# A nanobody against vacuolar protein-sorting-associated protein 25

The binder covered a patch of vacuolar protein-sorting-associated protein 25 from Multicrustacea where a loop runs into short helical stretches, with acidic side chains beside an exposed phenylalanine. All structures and binding effects described here were computed, and none was measured.

Target sequence: MTEEFPWQHAFPPFFTLQPHEQTRVKQLEAWRSMILDYCQSHQITQFDVQEIGQSALFHNKTIQRRLSPEDLLVVLEDLRSHGHLEWDGPAKSRRKAHIYWRRPEEWGSLIYNWAQAHGMTNTVCTLFEITQGDDAQDQAFQGLDQDLLIKALKCLELESKAELFPDQEGVKFF

Starting nanobody, numbered sequentially rather than by an antibody scheme: QVQLVESGGGLVQAGGSLRLSCAASGSISGARRMGWYRQAPGKQRELVAAITRRGRTYYADSVKGRFTLSRDNAKNTVYLQMNSLKPEDTAVYYCNVFLGGEYWGQGTQVTVSS

Mutations were always in the binder, and each variant was made from the working design, the best one up to that point.

## The arginines and their neighbours

Relative to the starting design, R32K with R53G seemed to strongly disfavor complex formation in the model. In CDR1, R32 had lain against target M120, hydrogen-bonded to the V124 backbone and formed a salt bridge with E129. In CDR2, R53 had bonded through its backbone to target D134. The variant could not be placed reliably. Lysine keeps the charge but lacks arginine's broad hydrogen-bonding head, and glycine may have loosened the loop.

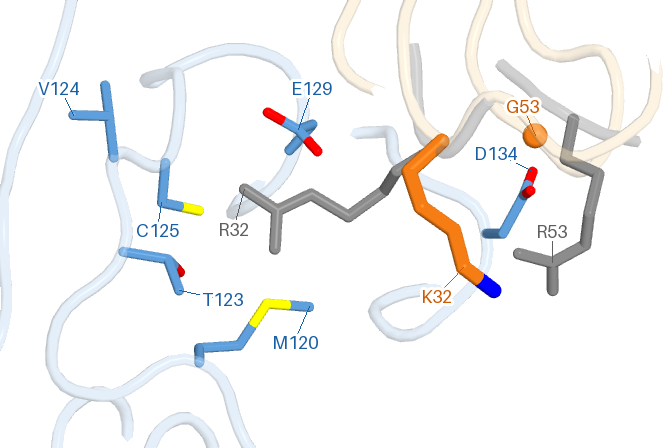
R32K and R53G on the earlier pose near target M120, V124, E129 and D134, with old side chains gray, new ones orange and target residues blue. Only one of the repeated predictions is pictured each time, with dashes for its possible hydrogen bonds; only those that persist from model to model count as bonds in the text.

With R33M and A50L, predicted binding dropped sharply, leaving no dependable pose. Binder R33 had rested on target T126, bonded to the V124 backbone and paired with E129, a charge interaction methionine cannot make. Leucine may also have crowded target F128, which A50 had touched.

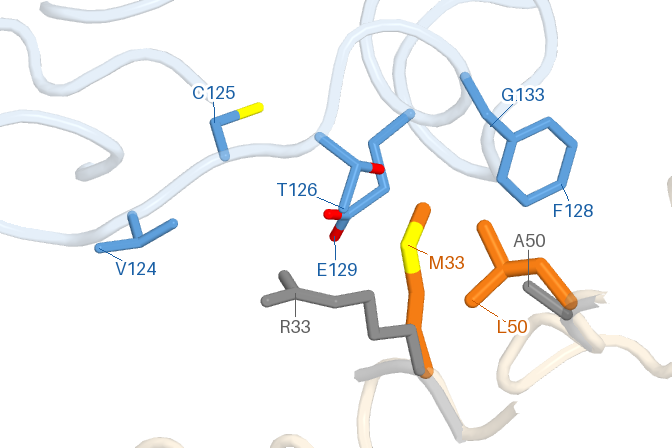
R33M and A50L on the earlier pose near target V124, T126, F128 and E129.

R54N with F98T was a probable improvement in predicted binding and became the working design. N54 kept the arginine's packing and backbone hydrogen bond with target D134, suggesting that charge was dispensable here. In CDR3, F98 had packed against target T123, whereas the smaller threonine only grazed T123 and V124. Binder R32 gained a hydrogen bond to T123, and framework residues Q44 and L47 reached target P166 and T126. Less bulk may have let the binder settle differently, but neither mutation was tested alone.

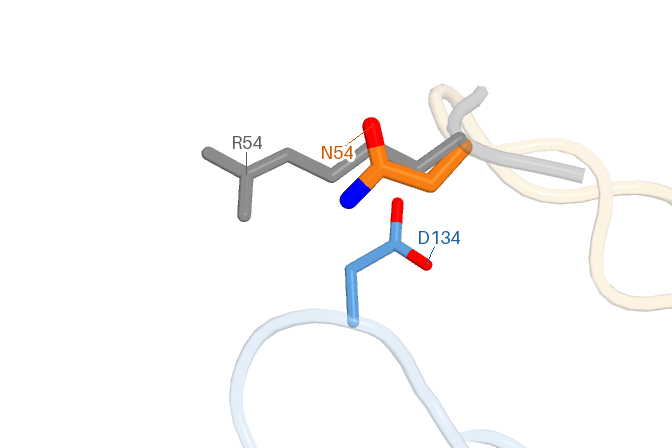
R54N beside target D134.

## CDR2 and the residues around the target's phenylalanine

The A50V and T57I variant was predicted to bind about as well as the working design and was not kept. A50 no longer had a steady contact, and valine only brushed target F128. Isoleucine grazed that ring much as T57 had, while binder T52 lost its packing there. The added hydrophobic bulk apparently found little to cover.

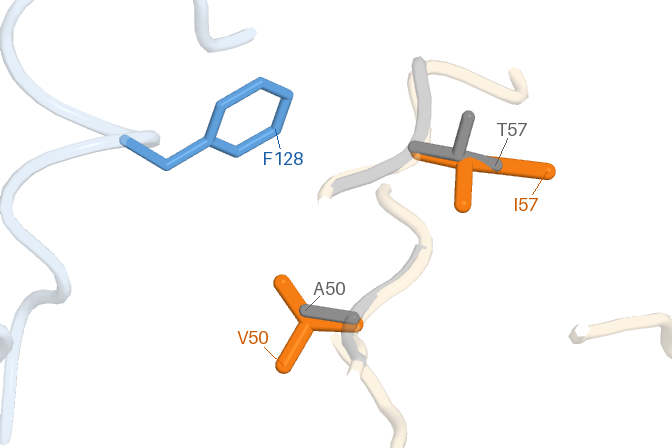
A50V and T57I beside target F128.

R33Y with R56G seemed, in the model, to weigh heavily against complex formation, and no reliable pose emerged. Binder R56 had stretched along target G133 and Q137 and formed a salt bridge with D134. Glycine offers neither reach nor charge, and tyrosine could not replace the R33 salt bridge to target E129.

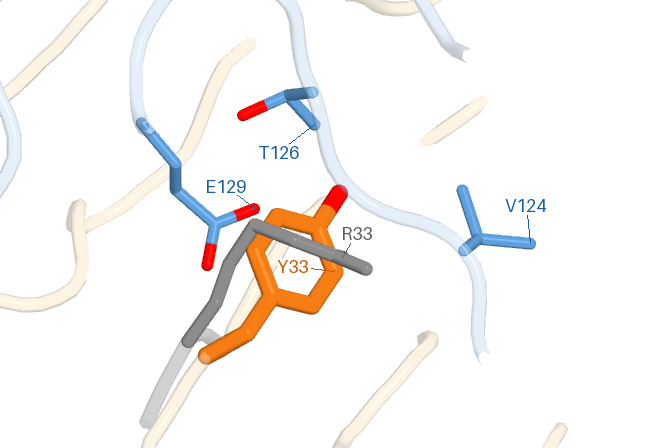
R33Y on the earlier pose near target V124, T126 and E129.

Modelled binding fell steeply with R56S and T98L, and the binder's placement became uncertain. Serine is neutral and probably too short to follow R56 along target G133 and Q137. Leucine also restored bulk where T98 had only skimmed target T123 and V124.

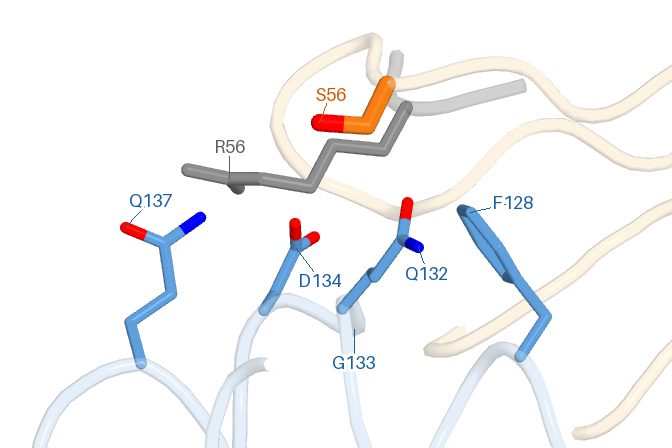
R56S near target G133, D134 and Q137.

R33G with Y58L was a probable large impairment of predicted binding, with no trustworthy pose. Binder Y58 had packed on target F128 and hydrogen-bonded to E169. Leucine remains hydrophobic but has neither ring nor hydroxyl, and glycine removed the side chain that had paired with target E129.

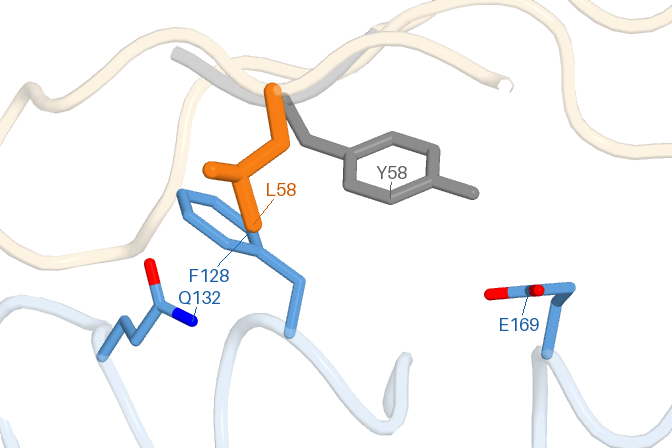
Y58L on the earlier pose near target F128 and E169.

The R53I and R56W variant was predicted to be a far weaker binder than the working design and could not be positioned with confidence. Tryptophan is large but cannot replace the R56 salt bridge to target D134. Isoleucine could in principle keep the R53 backbone bond to D134, although its branching may have strained the loop.

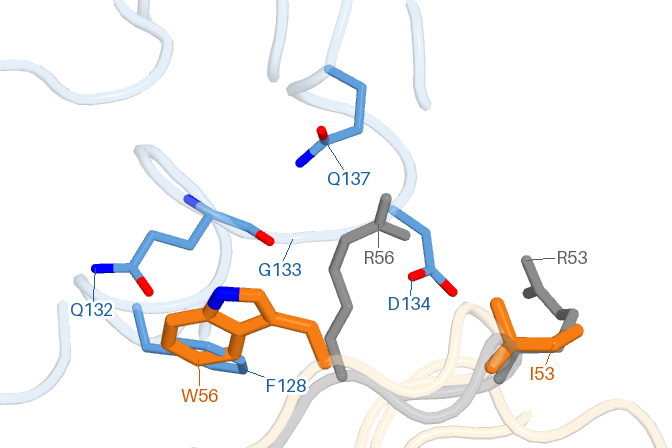
R53I and R56W on the earlier pose near target G133, D134 and Q137.

## CDR3 and the target loop

Relative to the working design, R33Y with E102F appeared to strongly disfavor the modelled complex. The pose shifted, and Y33 lay against target T126, F128 and E129 without the arginine's salt bridge or its bond to the V124 backbone. Binder E102 had touched target T123 and also bonded to the V124 backbone, whereas F102 packed on V124, T126, F165, E169 and G170.

Binder Y37 reached target E169, and L47 and A50 reached F128. However, R32 lost its contact with target M120 and its bond to T123, and Q44 left P166. The new packing apparently did not make up for the lost polar interactions.

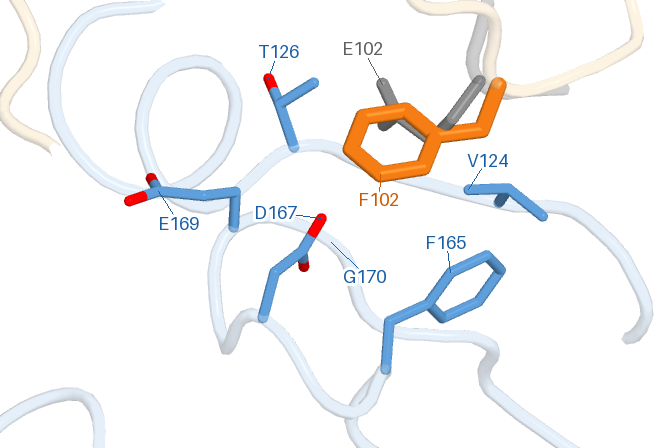
E102F near target V124, T126, F165 and E169, with the old binder laid onto the new pose.

## The CDR1 and CDR2 contacts

With T52I and T57S, computed binding dropped a long way and no firm pose remained. Binder T52 had packed on target F128 and D134 and hydrogen-bonded to D134. Isoleucine keeps the branched shape but lacks the hydroxyl. Since T57 only grazed F128, the change at 52 was the likelier cause.

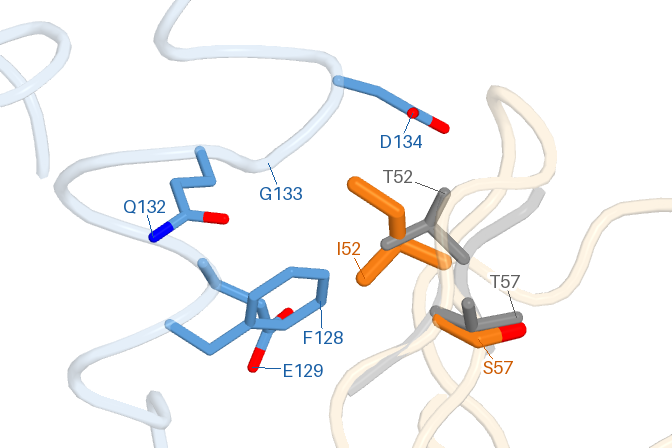
T52I and T57S on the earlier pose near target F128 and D134.

R56N with T57I was a probable impairment of predicted binding, though a more moderate one. N56 touched target F128 and hydrogen-bonded to D134, but gave up the salt bridge and the packing on G133 and Q137. I57 again just brushed F128, and binder T52 lost contact with the ring. Because T57I had appeared in a neutral variant, the loss of arginine was the more plausible explanation.

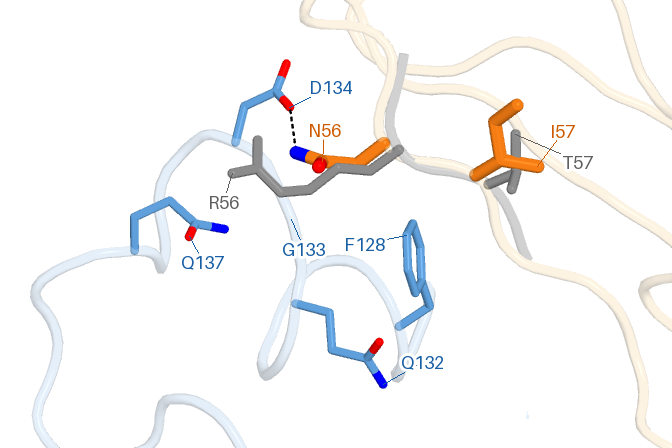
R56N and T57I near target F128, G133, D134 and Q137.

The R32V and Y58W variant was expected to bind much more weakly than the working design and had no reliable placement. Valine cannot reproduce the R32 bonds to target T123, V124 and E129. Tryptophan remains aromatic for target F128, but is bulkier and lacks the hydroxyl suited to E169.

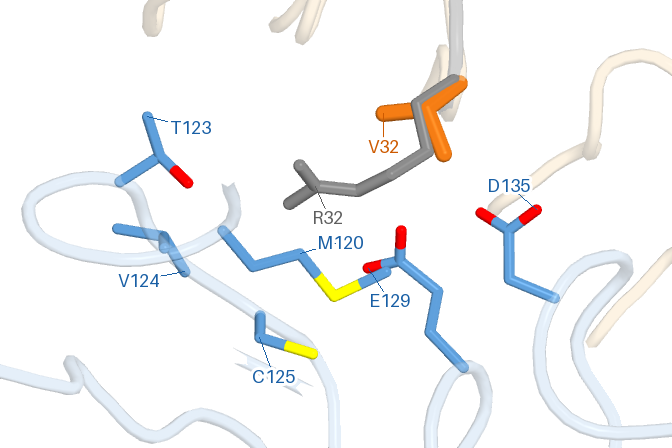
R32V on the earlier pose near target M120, T123, V124 and E129.

R33I with R56S seemed to work strongly against complex formation in the model, and the pose was unresolved. These shorter, neutral side chains could not sustain the salt bridges to target E129 and D134.

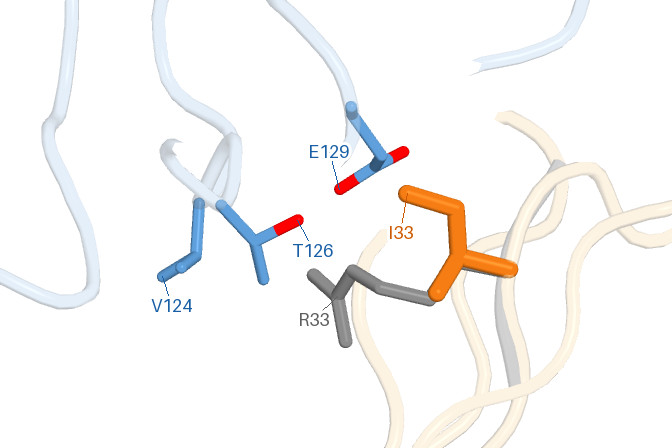
R33I on the earlier pose near target V124, T126 and E129.

Predicted binding fell sharply with R56Y and Y58M, again without a dependable pose. Moving tyrosine along the loop plausibly served neither site, since position 56 lost its charge opposite target D134, and methionine offered no ring for F128 or hydroxyl for E169.

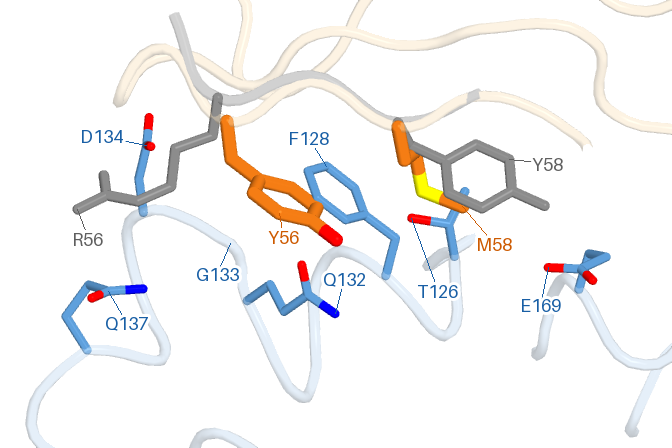
R56Y and Y58M on the earlier pose near target F128, D134 and E169.

## The framework face and surrounding loops

M34S with A50V was a probable improvement in predicted binding and became the working design. Position 34 had no steady target contact before or after, but V50 now packed on target F128, which A50 had not consistently reached. Binder Y37 and L47 met target Q168, and L47 formed a backbone-to-backbone hydrogen bond with D167. Binder Q44, L47 and T52 lost their contacts with target P166, T126 and F128, respectively.

A50V had brought no gain alongside T57I, so its effect may depend on context. M34S might have helped by reshaping the binder, but the contacts did not reveal its role.

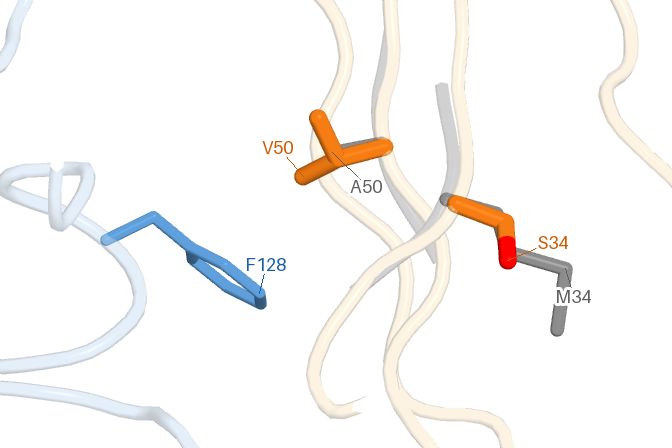
M34S and A50V, with target F128.

The R33L and R56M variant was predicted to be a far weaker binder than the working design and could not be placed confidently. R56 by then packed on target F128 as well as G133 and Q137. Leucine and methionine can mimic arginine's hydrocarbon stem, but not its pairing with target E129 or D134.

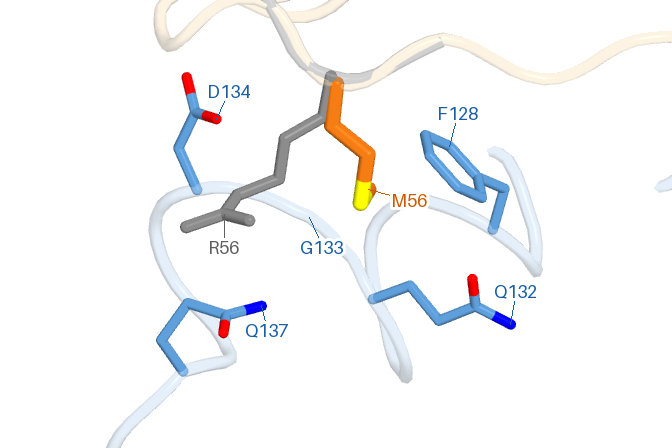
R56M on the earlier pose near target F128, G133, D134 and Q137.

Relative to the working design, G101R with E102R seemed to strongly disfavor the modelled complex, and no settled pose emerged. G101 had grazed target T123, while E102 had packed on it and bonded to the V124 backbone. Arginine probably could not take over glutamate's role as a hydrogen-bond acceptor, and may have been too bulky at 101.

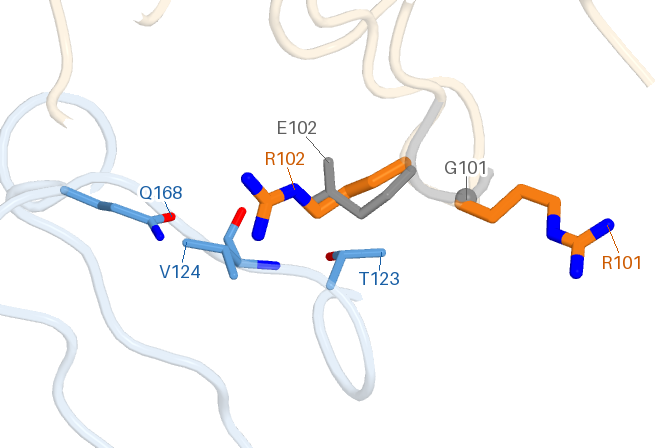
G101R and E102R on the earlier pose near target T123 and V124.

## What the target wants from a binder

The best design carried M34S, A50V, R54N and F98T. It was predicted to bind far better than the start, with moderate confidence in the interface.

Its sequence: QVQLVESGGGLVQAGGSLRLSCAASGSISGARRSGWYRQAPGKQRELVAVITRNGRTYYADSVKGRFTLSRDNAKNTVYLQMNSLKPEDTAVYYCNVTLGGEYWGQGTQVTVSS

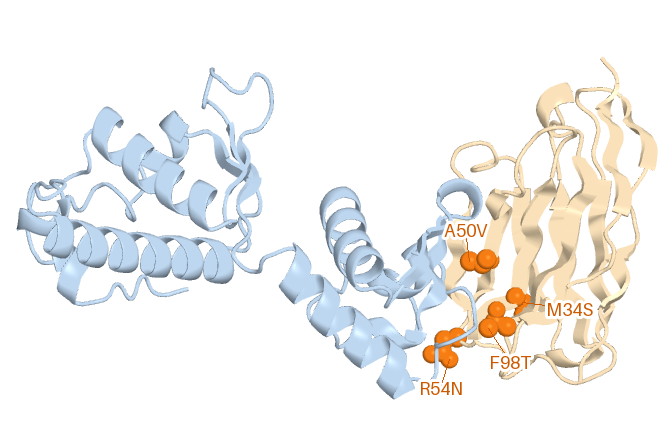
The whole final complex, with the target pale blue, the binder pale orange and the side chains that differ from the start as orange spheres.

The predictions favored arginine at binder positions 32 and 33, facing target E129 and the V124 backbone, and at 56, facing D134. They also favored T52's hydroxyl at target D134, Y58 between F128 and E169, and an acceptor such as E102 at the V124 backbone. Binder R53 and N54 held target D134 through their backbones, and R53 also paired with D135 in the best design. V50 against target F128 and the small T98 beside T123 fitted well, while framework Y37, Q44 and L47 covered target D167 to E169.

Because mutations came in pairs, these single-position preferences remain inferences. Overall, the predictions argued against trading the salt-bridging arginines for neutral residues, giving up the hydroxyls at 52 and 58, or placing arginines together at 101 and 102, even on this acidic surface.